Q: What is the target, and where does the binder sit?

A: The target is the lichenan oligosaccharide-specific IIA component (Lac family) of a Bacillaceae phosphotransferase system. An antibody Fv is modelled against a helical surface that mixes hydrophobic, polar and charged side chains.

Q: The target sequence is: MGLSRGEQMETAEQLAFQLILHSGNGRSLAMEALLLAKEKKWDEAEQKLEEANQELIEAHSIQAGLLTNEAKGEKVSISLLFIHAQDHLMNAITVKELCEEILQLWKHLGEVSSS

The starting antibody is: VH: EVQLVQSGAEVKKPGESLKISCKGSGYLFTAGWIGWVRQMPGKGLEWMGIIFLDDSFIRYSPSFQGQVTISADKSITTAYLQWSSLKASDTAMYYCARLKTTGIKAEIYWGQGTLVTVSS VL: DIVMTQTPLSSPVTLGQPASISCRSSQSLLHNNGYNYLSWLQQRPGQPPRLLIYKASNRFSGVPDRFSGSGAGTDFTLKISRVEAEDVGVYYCMQDLLFPYTFGGGTKVEIK

A model of the two together, with the target as the first chain:
């Protein structure tokens, strides 16, 4: 039994919303980790990056679910909103990866200064 | 740290327009969601809608769609709630809230509230 | 929309005694990630709401350990192990699984 037309549109809109939400959370958490790193709060910064990673995993799982349904022949409406949500996801992944590198740089500089 | 400061209380007549504001502070304010919550006198809480400040993506709760306008100006970290024509039934406390709800955590920061009174 | 039903509507409690508030959702709040998207809020008289519990059972920062949340799926409980005078107010459950996010009707905790 497939979803009704109204449920498919609601589900697709909810998934795009969730993509934007989790992507935005991931980006925000990664940037917060850098602020903590500037204060040399390394454990808190690493915890923020792990939280960011978990958000991006959630965003990816939504995207993967859509691809799986499409592979089964279930068409999902593609809208400018979904394209926009995908842009948010890719941007957030890039930011998080750069923040991870910057955190390691700050940690390294902190260790050299204190030794 | 996140702080939300709302505009002051309003006393209005039916048919008048109104725009109330919620100014956030903090460097990373624009990377989150701002929502508006109504509390009618002696009643519970209801989400009216949310806006993602980064790109101004808006979702309204169905009962509020077409009844209010949510907007933001991210250059001054401010969200807005607006009526084109107030009704007596719009008398309520209105809260803005910053949502940082993730897969494993949630944080919700609330403004102090704006009391809107609509009467003849 | 997910309907949230709270009971009781009012909970008069003797100081130092426990209080228990129930919340039921019209559909499961369990996400595929294993967490239940249920929060508990407290609204003291004349104040904005504040977050107490997120993801069904996790205390928010600064919330006393006398507050605890439990439950899964469609049935959730907030417990206050020993009610203090400052705990007077209205308590709401809220789901943040599917937009529009929705609240329960509220439970007034008061000292008798």

How should I read the mutants?

A: All structures and effects of edits are inferred from computational predictions, not measured. H: and L: mark the antibody's heavy and light chains, and target residues have no prefix. Numbering is sequential along each chain. Each mutant is compared with the baseline, the best design so far.

Q: What happens with H:p.Thr101Val, in CDR-H3?

A: H:Thr101 makes a backbone hydrogen bond to Asn25. With valine, computed binding goes down. The mutant cannot be placed reliably on the target, so contacts offer no explanation, though the missing hydroxyl may help shape the loop.

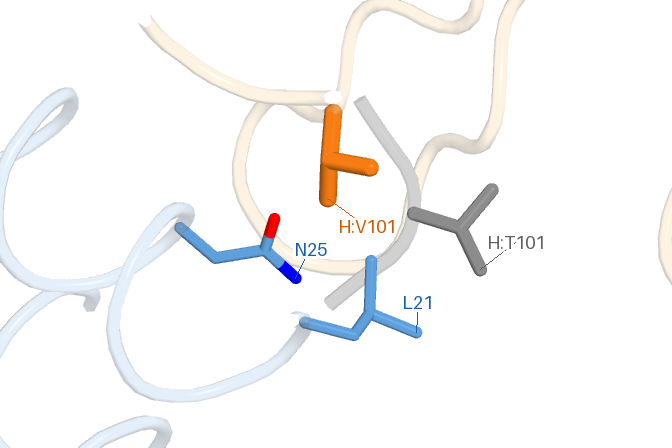
H:p.Thr101Val is shown with the old side chain gray, the new one orange, and target residues Leu21 and Asn25 blue. Throughout, dashed lines are the polar contacts of just the one model drawn; some don't hold up in repeat predictions, and the text doesn't count them.

Q: And H:p.Gly103Ile, in the same loop?

A: H:Gly103 has a backbone hydrogen bond to Glu55. Computed binding goes up, and this mutant becomes the baseline. Isoleucine keeps the bond and rests against Gln54 and Glu55, while H:Ile104 gains contact with Glu51. Even polar side chains have nonpolar carbon stems, and covering these probably helps.

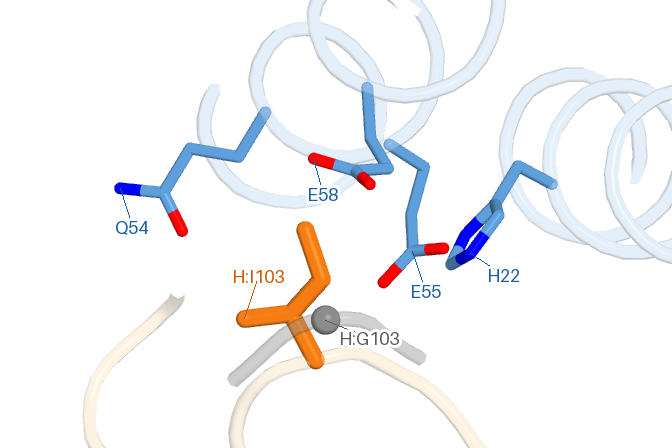
H:p.Gly103Ile appears with His22, Gln54, Glu55 and Glu58.

Q: What about H:p.Phe57Leu, in CDR-H2?

A: H:Phe57 lies against Ile20 and Leu81. Computed binding holds about steady, so phenylalanine stays. Leucine reaches both residues too, suggesting that this hydrophobic patch does not require an aromatic partner.

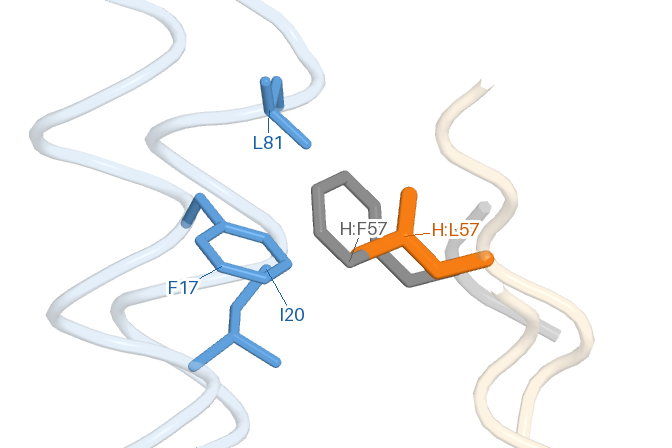
Phe17, Ile20 and Leu81 are drawn with H:p.Phe57Leu.

Q: How does H:p.Leu28Val fare, in CDR-H1?

A: H:Leu28 touches Met31 and Leu35. The edit leaves computed binding much the same and is not kept. The shorter valine only grazes Ser28, Glu32 and Leu35, so close packing here seems to contribute little.

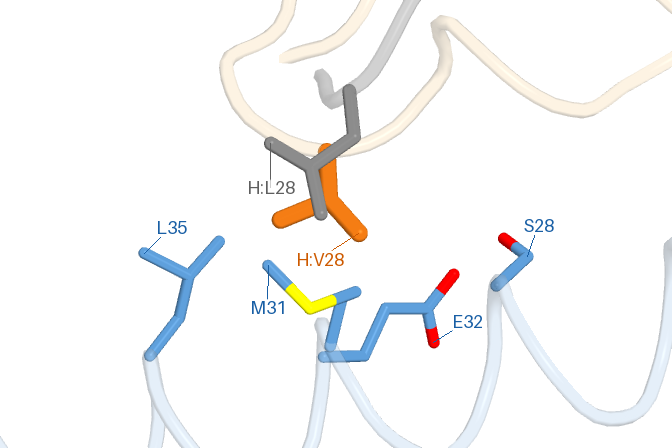
H:p.Leu28Val is shown near Ser28, Met31, Glu32 and Leu35.

Q: And H:p.Leu28Trp?

A: When a large ring system replaces the leucine beside Met31 and Leu35, computed binding hardly moves, and leucine stays. Tryptophan meets the same pair and H:Ile103 picks up Glu58, apparently without benefit.

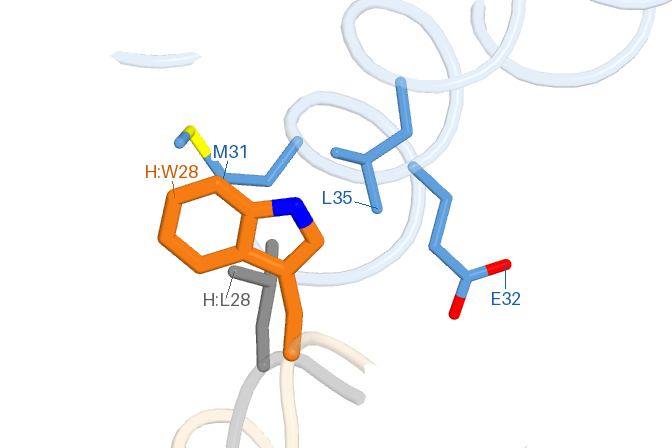
H:p.Leu28Trp appears with Met31, Glu32 and Leu35.

Q: What does H:p.Ile104Pro do in CDR-H3?

A: H:Ile104 leans on Glu51. Computed binding is essentially unchanged, and the baseline stands. Proline has no consistent target contact, which suggests that the one with Glu51 is dispensable.

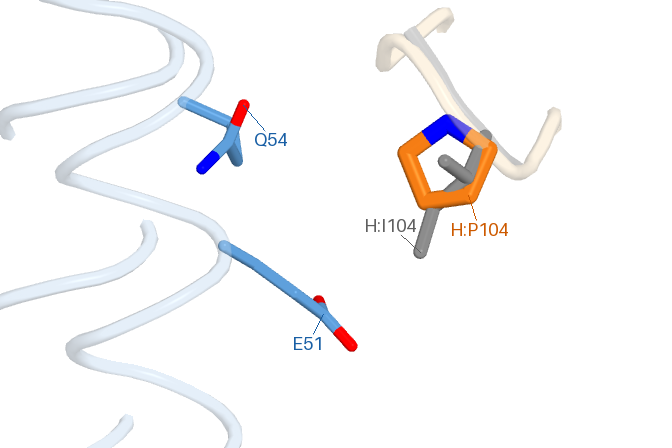
Glu51 and Gln54 are drawn with H:p.Ile104Pro.

Q: On the light chain, what about L:p.Phe99Asn?

A: L:Phe99, in CDR-L3, touches Phe17 and makes a backbone hydrogen bond to Gln14. Computed binding stays about level, so the edit is left out. Asparagine preserves both interactions, although H:Arg59 loses contact with Phe17. A backbone bond needs no particular side chain, which may explain some of the tolerance.

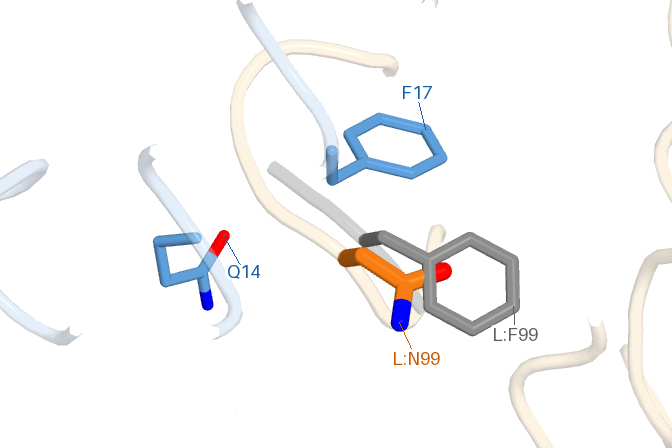
L:p.Phe99Asn is shown beside Gln14 and Phe17.

Q: What follows from H:p.Asp55Gly, in CDR-H2?

A: H:Asp55 hydrogen-bonds to His84 and His88 and sits against His84. There is little change in computed binding, and aspartate stays. Glycine makes no lasting contact and H:Arg59 leaves Phe17, but neighbouring H:Ser56 now touches and hydrogen-bonds to His84, possibly compensating.

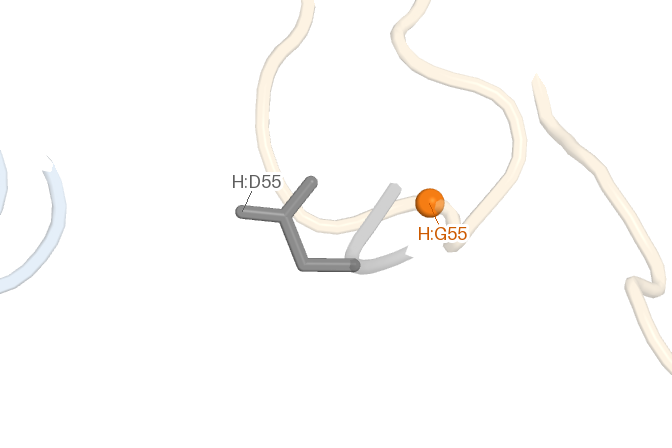
H:p.Asp55Gly is shown with the old binder laid onto the new pose and no target residue close enough to draw.

Q: And H:p.Lys100Arg, in CDR-H3?

A: H:Lys100 forms a salt bridge with Glu32. Arginine sends computed binding up and joins the baseline. It keeps the bridge, hydrogen-bonds to Ser28 and lies along Asn25 and Leu29. Elsewhere, H:Tyr27 gains Leu35 and H:Ile103 loses Gln54. The broad guanidinium group can serve several partners at once, which probably outweighs its closeness to the positive Lys48.

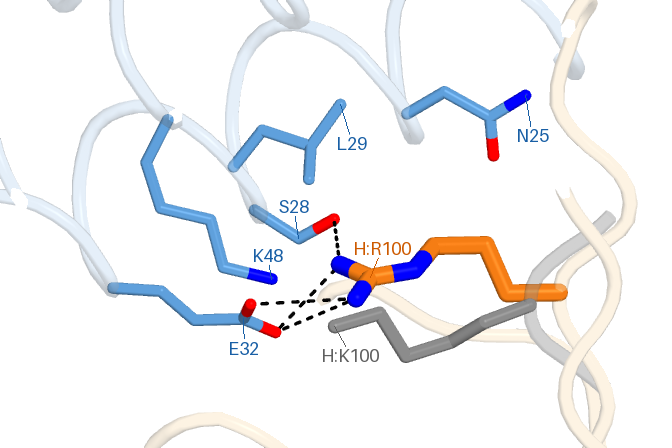
H:p.Lys100Arg appears with Asn25, Ser28, Leu29, Glu32 and Lys48.

Q: What is the effect of H:p.Ala31Leu, in CDR-H1?

A: H:Ala31 touches Arg27 and Ser28. Computed binding goes up, so the edit is carried forward. Leucine has the same partners and may cover them more fully. H:Ile103 also regains Gln54, while H:Phe52 loses Gly24 and H:Asp54 loses a salt bridge to Arg27, so the contacts do not settle the cause.

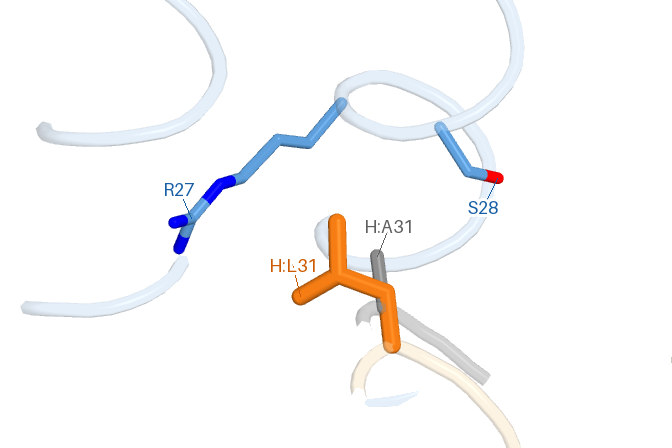
Arg27 and Ser28 are drawn with H:p.Ala31Leu.

Q: How about H:p.Ile104Lys?

A: This replaces the CDR-H3 isoleucine resting on Glu51. Computed binding barely shifts, and isoleucine remains. Lysine only brushes Gln54 and forms no salt bridge, so its charge seems to go unused despite the glutamates nearby.

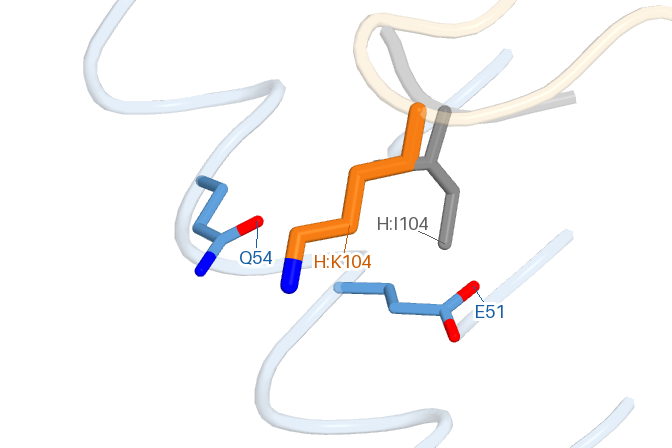
H:p.Ile104Lys is shown near Glu51 and Gln54.

Q: And H:p.Ile50Arg, in CDR-H2?

A: H:Ile50 sits against Phe17. Computed binding goes down sharply, and the edit is rejected. Arginine just skims Leu21, H:Trp33 loses Phe17 and Leu21, and H:Leu31 trades Arg27 for Met31. H:Leu28 gains Glu32 and H:Asp54 bridges to Arg27 again, without making up the loss. A long, charged side chain probably disrupts this hydrophobic cluster.

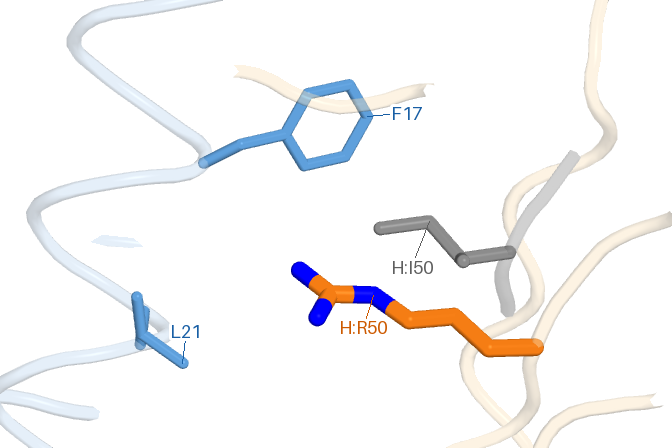
H:p.Ile50Arg appears with Phe17 and Leu21.

Q: What does H:p.Arg59His do in that loop?

A: H:Arg59 touches Glu13 and Phe17, with a salt bridge to Glu13 and a hydrogen bond to Gln14. Computed binding is about the same, so arginine stays. Histidine touches the same pair and hydrogen-bonds to Glu13 and Gln14, suggesting that hydrogen bonding can stand in for the salt bridge.

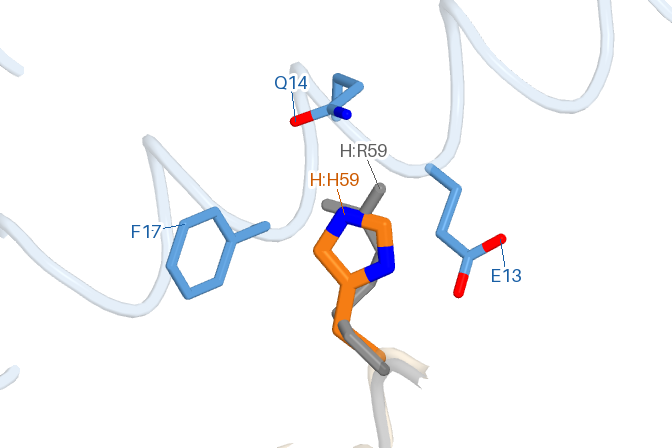
Glu13, Gln14 and Phe17 are drawn with H:p.Arg59His.

Q: In CDR-H1, what about H:p.Leu28Tyr?

A: In this baseline, H:Leu28 touches Met31. Computed binding stays roughly flat, and leucine is retained. Tyrosine reaches Met31 and Leu35, while H:Tyr27 loses Met31. Taken with valine and tryptophan, this suggests that size matters little here.

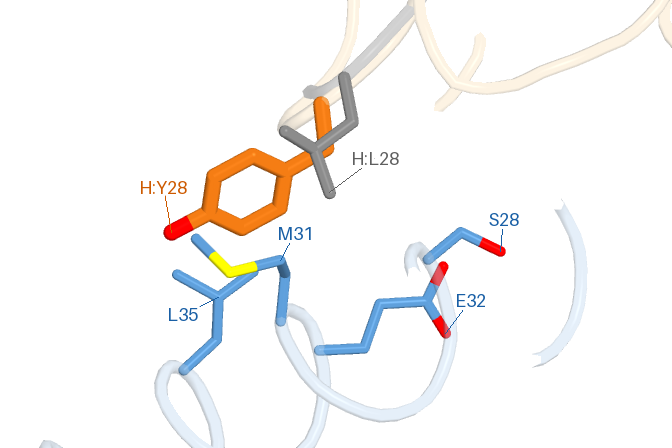
H:p.Leu28Tyr is shown near Ser28, Met31, Glu32 and Leu35.

Q: And next door, H:p.Tyr27Met?

A: H:Tyr27 lies against Met31 and Leu35. No clear change in computed binding results, so the baseline stands. Methionine meets Glu32 and Leu35, H:Leu28 gains Glu32, H:Asp54 bridges to Arg27, and H:Phe52 loses Ile20. These shifts may cancel out.

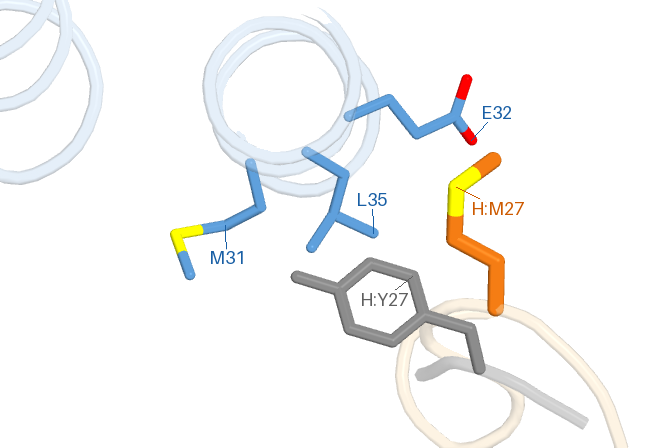
H:p.Tyr27Met appears with Met31, Glu32 and Leu35.

Q: How does H:p.Asp55Tyr fare?

A: In CDR-H2, H:Asp55 touches and hydrogen-bonds to both His84 and His88. Tyrosine brings computed binding down and is not kept. It rests on His88 with neither bond. H:Ile103 loses Gln54, although H:Leu28 gains Glu32, H:Phe52 gains Gly24 and H:Asp54 bridges to Arg27. Since glycine is tolerated, the likely trouble is bulk, or losing the bonds without H:Ser56 stepping in.

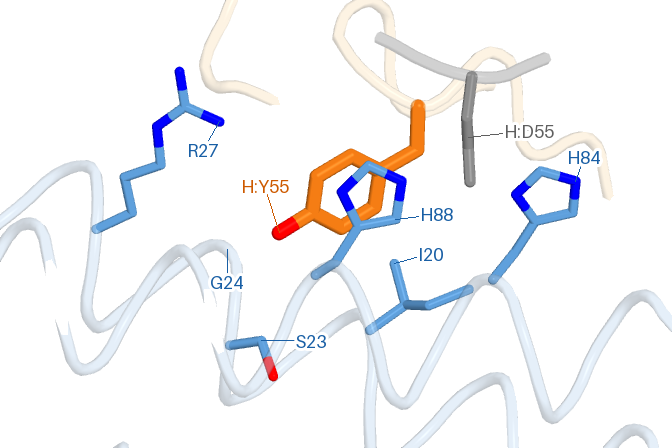
H:p.Asp55Tyr is shown with Ile20, Ser23, Gly24, Arg27, His84 and His88.

Q: What about H:p.Tyr27Val?

A: This removes the CDR-H1 ring that touches Met31 and Leu35. Computed binding is little altered, and tyrosine stays. Valine keeps only Leu35, so reaching Met31 from here appears optional.

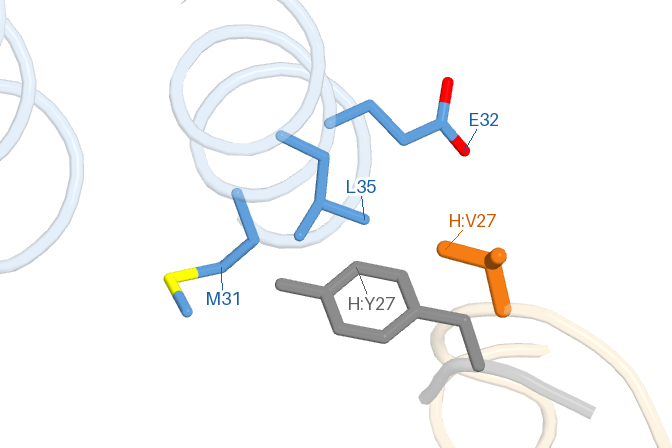
Met31, Glu32 and Leu35 are drawn with H:p.Tyr27Val.

Q: Which design is best overall?

A: It is H:p.Gly103Ile + H:p.Lys100Arg + H:p.Ala31Leu. Its computed binding is far above that of the start, and its interface is predicted with confidence.

Its sequence is: VH: EVQLVQSGAEVKKPGESLKISCKGSGYLFTLGWIGWVRQMPGKGLEWMGIIFLDDSFIRYSPSFQGQVTISADKSITTAYLQWSSLKASDTAMYYCARLRTTIIKAEIYWGQGTLVTVSS VL: DIVMTQTPLSSPVTLGQPASISCRSSQSLLHNNGYNYLSWLQQRPGQPPRLLIYKASNRFSGVPDRFSGSGAGTDFTLKISRVEAEDVGVYYCMQDLLFPYTFGGGTKVEIK

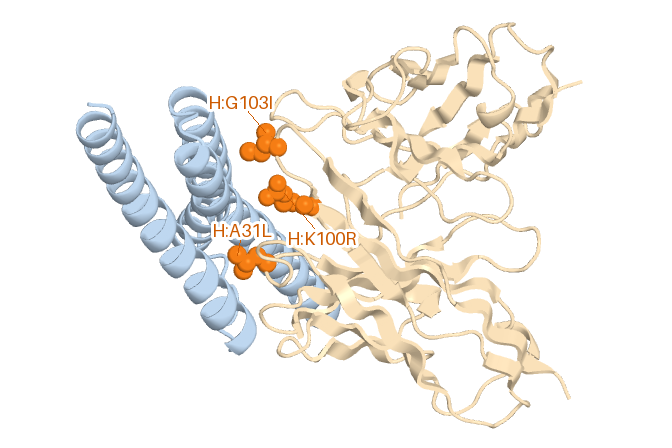
The whole final complex is shown with the target pale blue, the binder pale orange, and side chains that differ from the start as orange spheres.

Q: What does this target want from a binder?

A: The predictions favor a hydrophobic centre over Phe17, Ile20 and Leu21, supplied by H:Trp33, H:Ile50, H:Phe52 and H:Phe57, though the roles of H:Trp33 and H:Phe52 rest on contacts alone. Around it, they favor H:Arg100 reaching Ser28 and Glu32, and the aliphatic bulk of H:Ile103 at Gln54 and Glu55 and of H:Leu31 at Arg27 and Ser28.

They tolerate the replacements tried for H:Tyr27, H:Leu28, H:Phe57, H:Arg59, H:Ile104 and L:Phe99. They disfavor valine in place of H:Thr101, a bulky tyrosine where H:Asp55 meets the histidines, and above all a charged arginine in place of H:Ile50.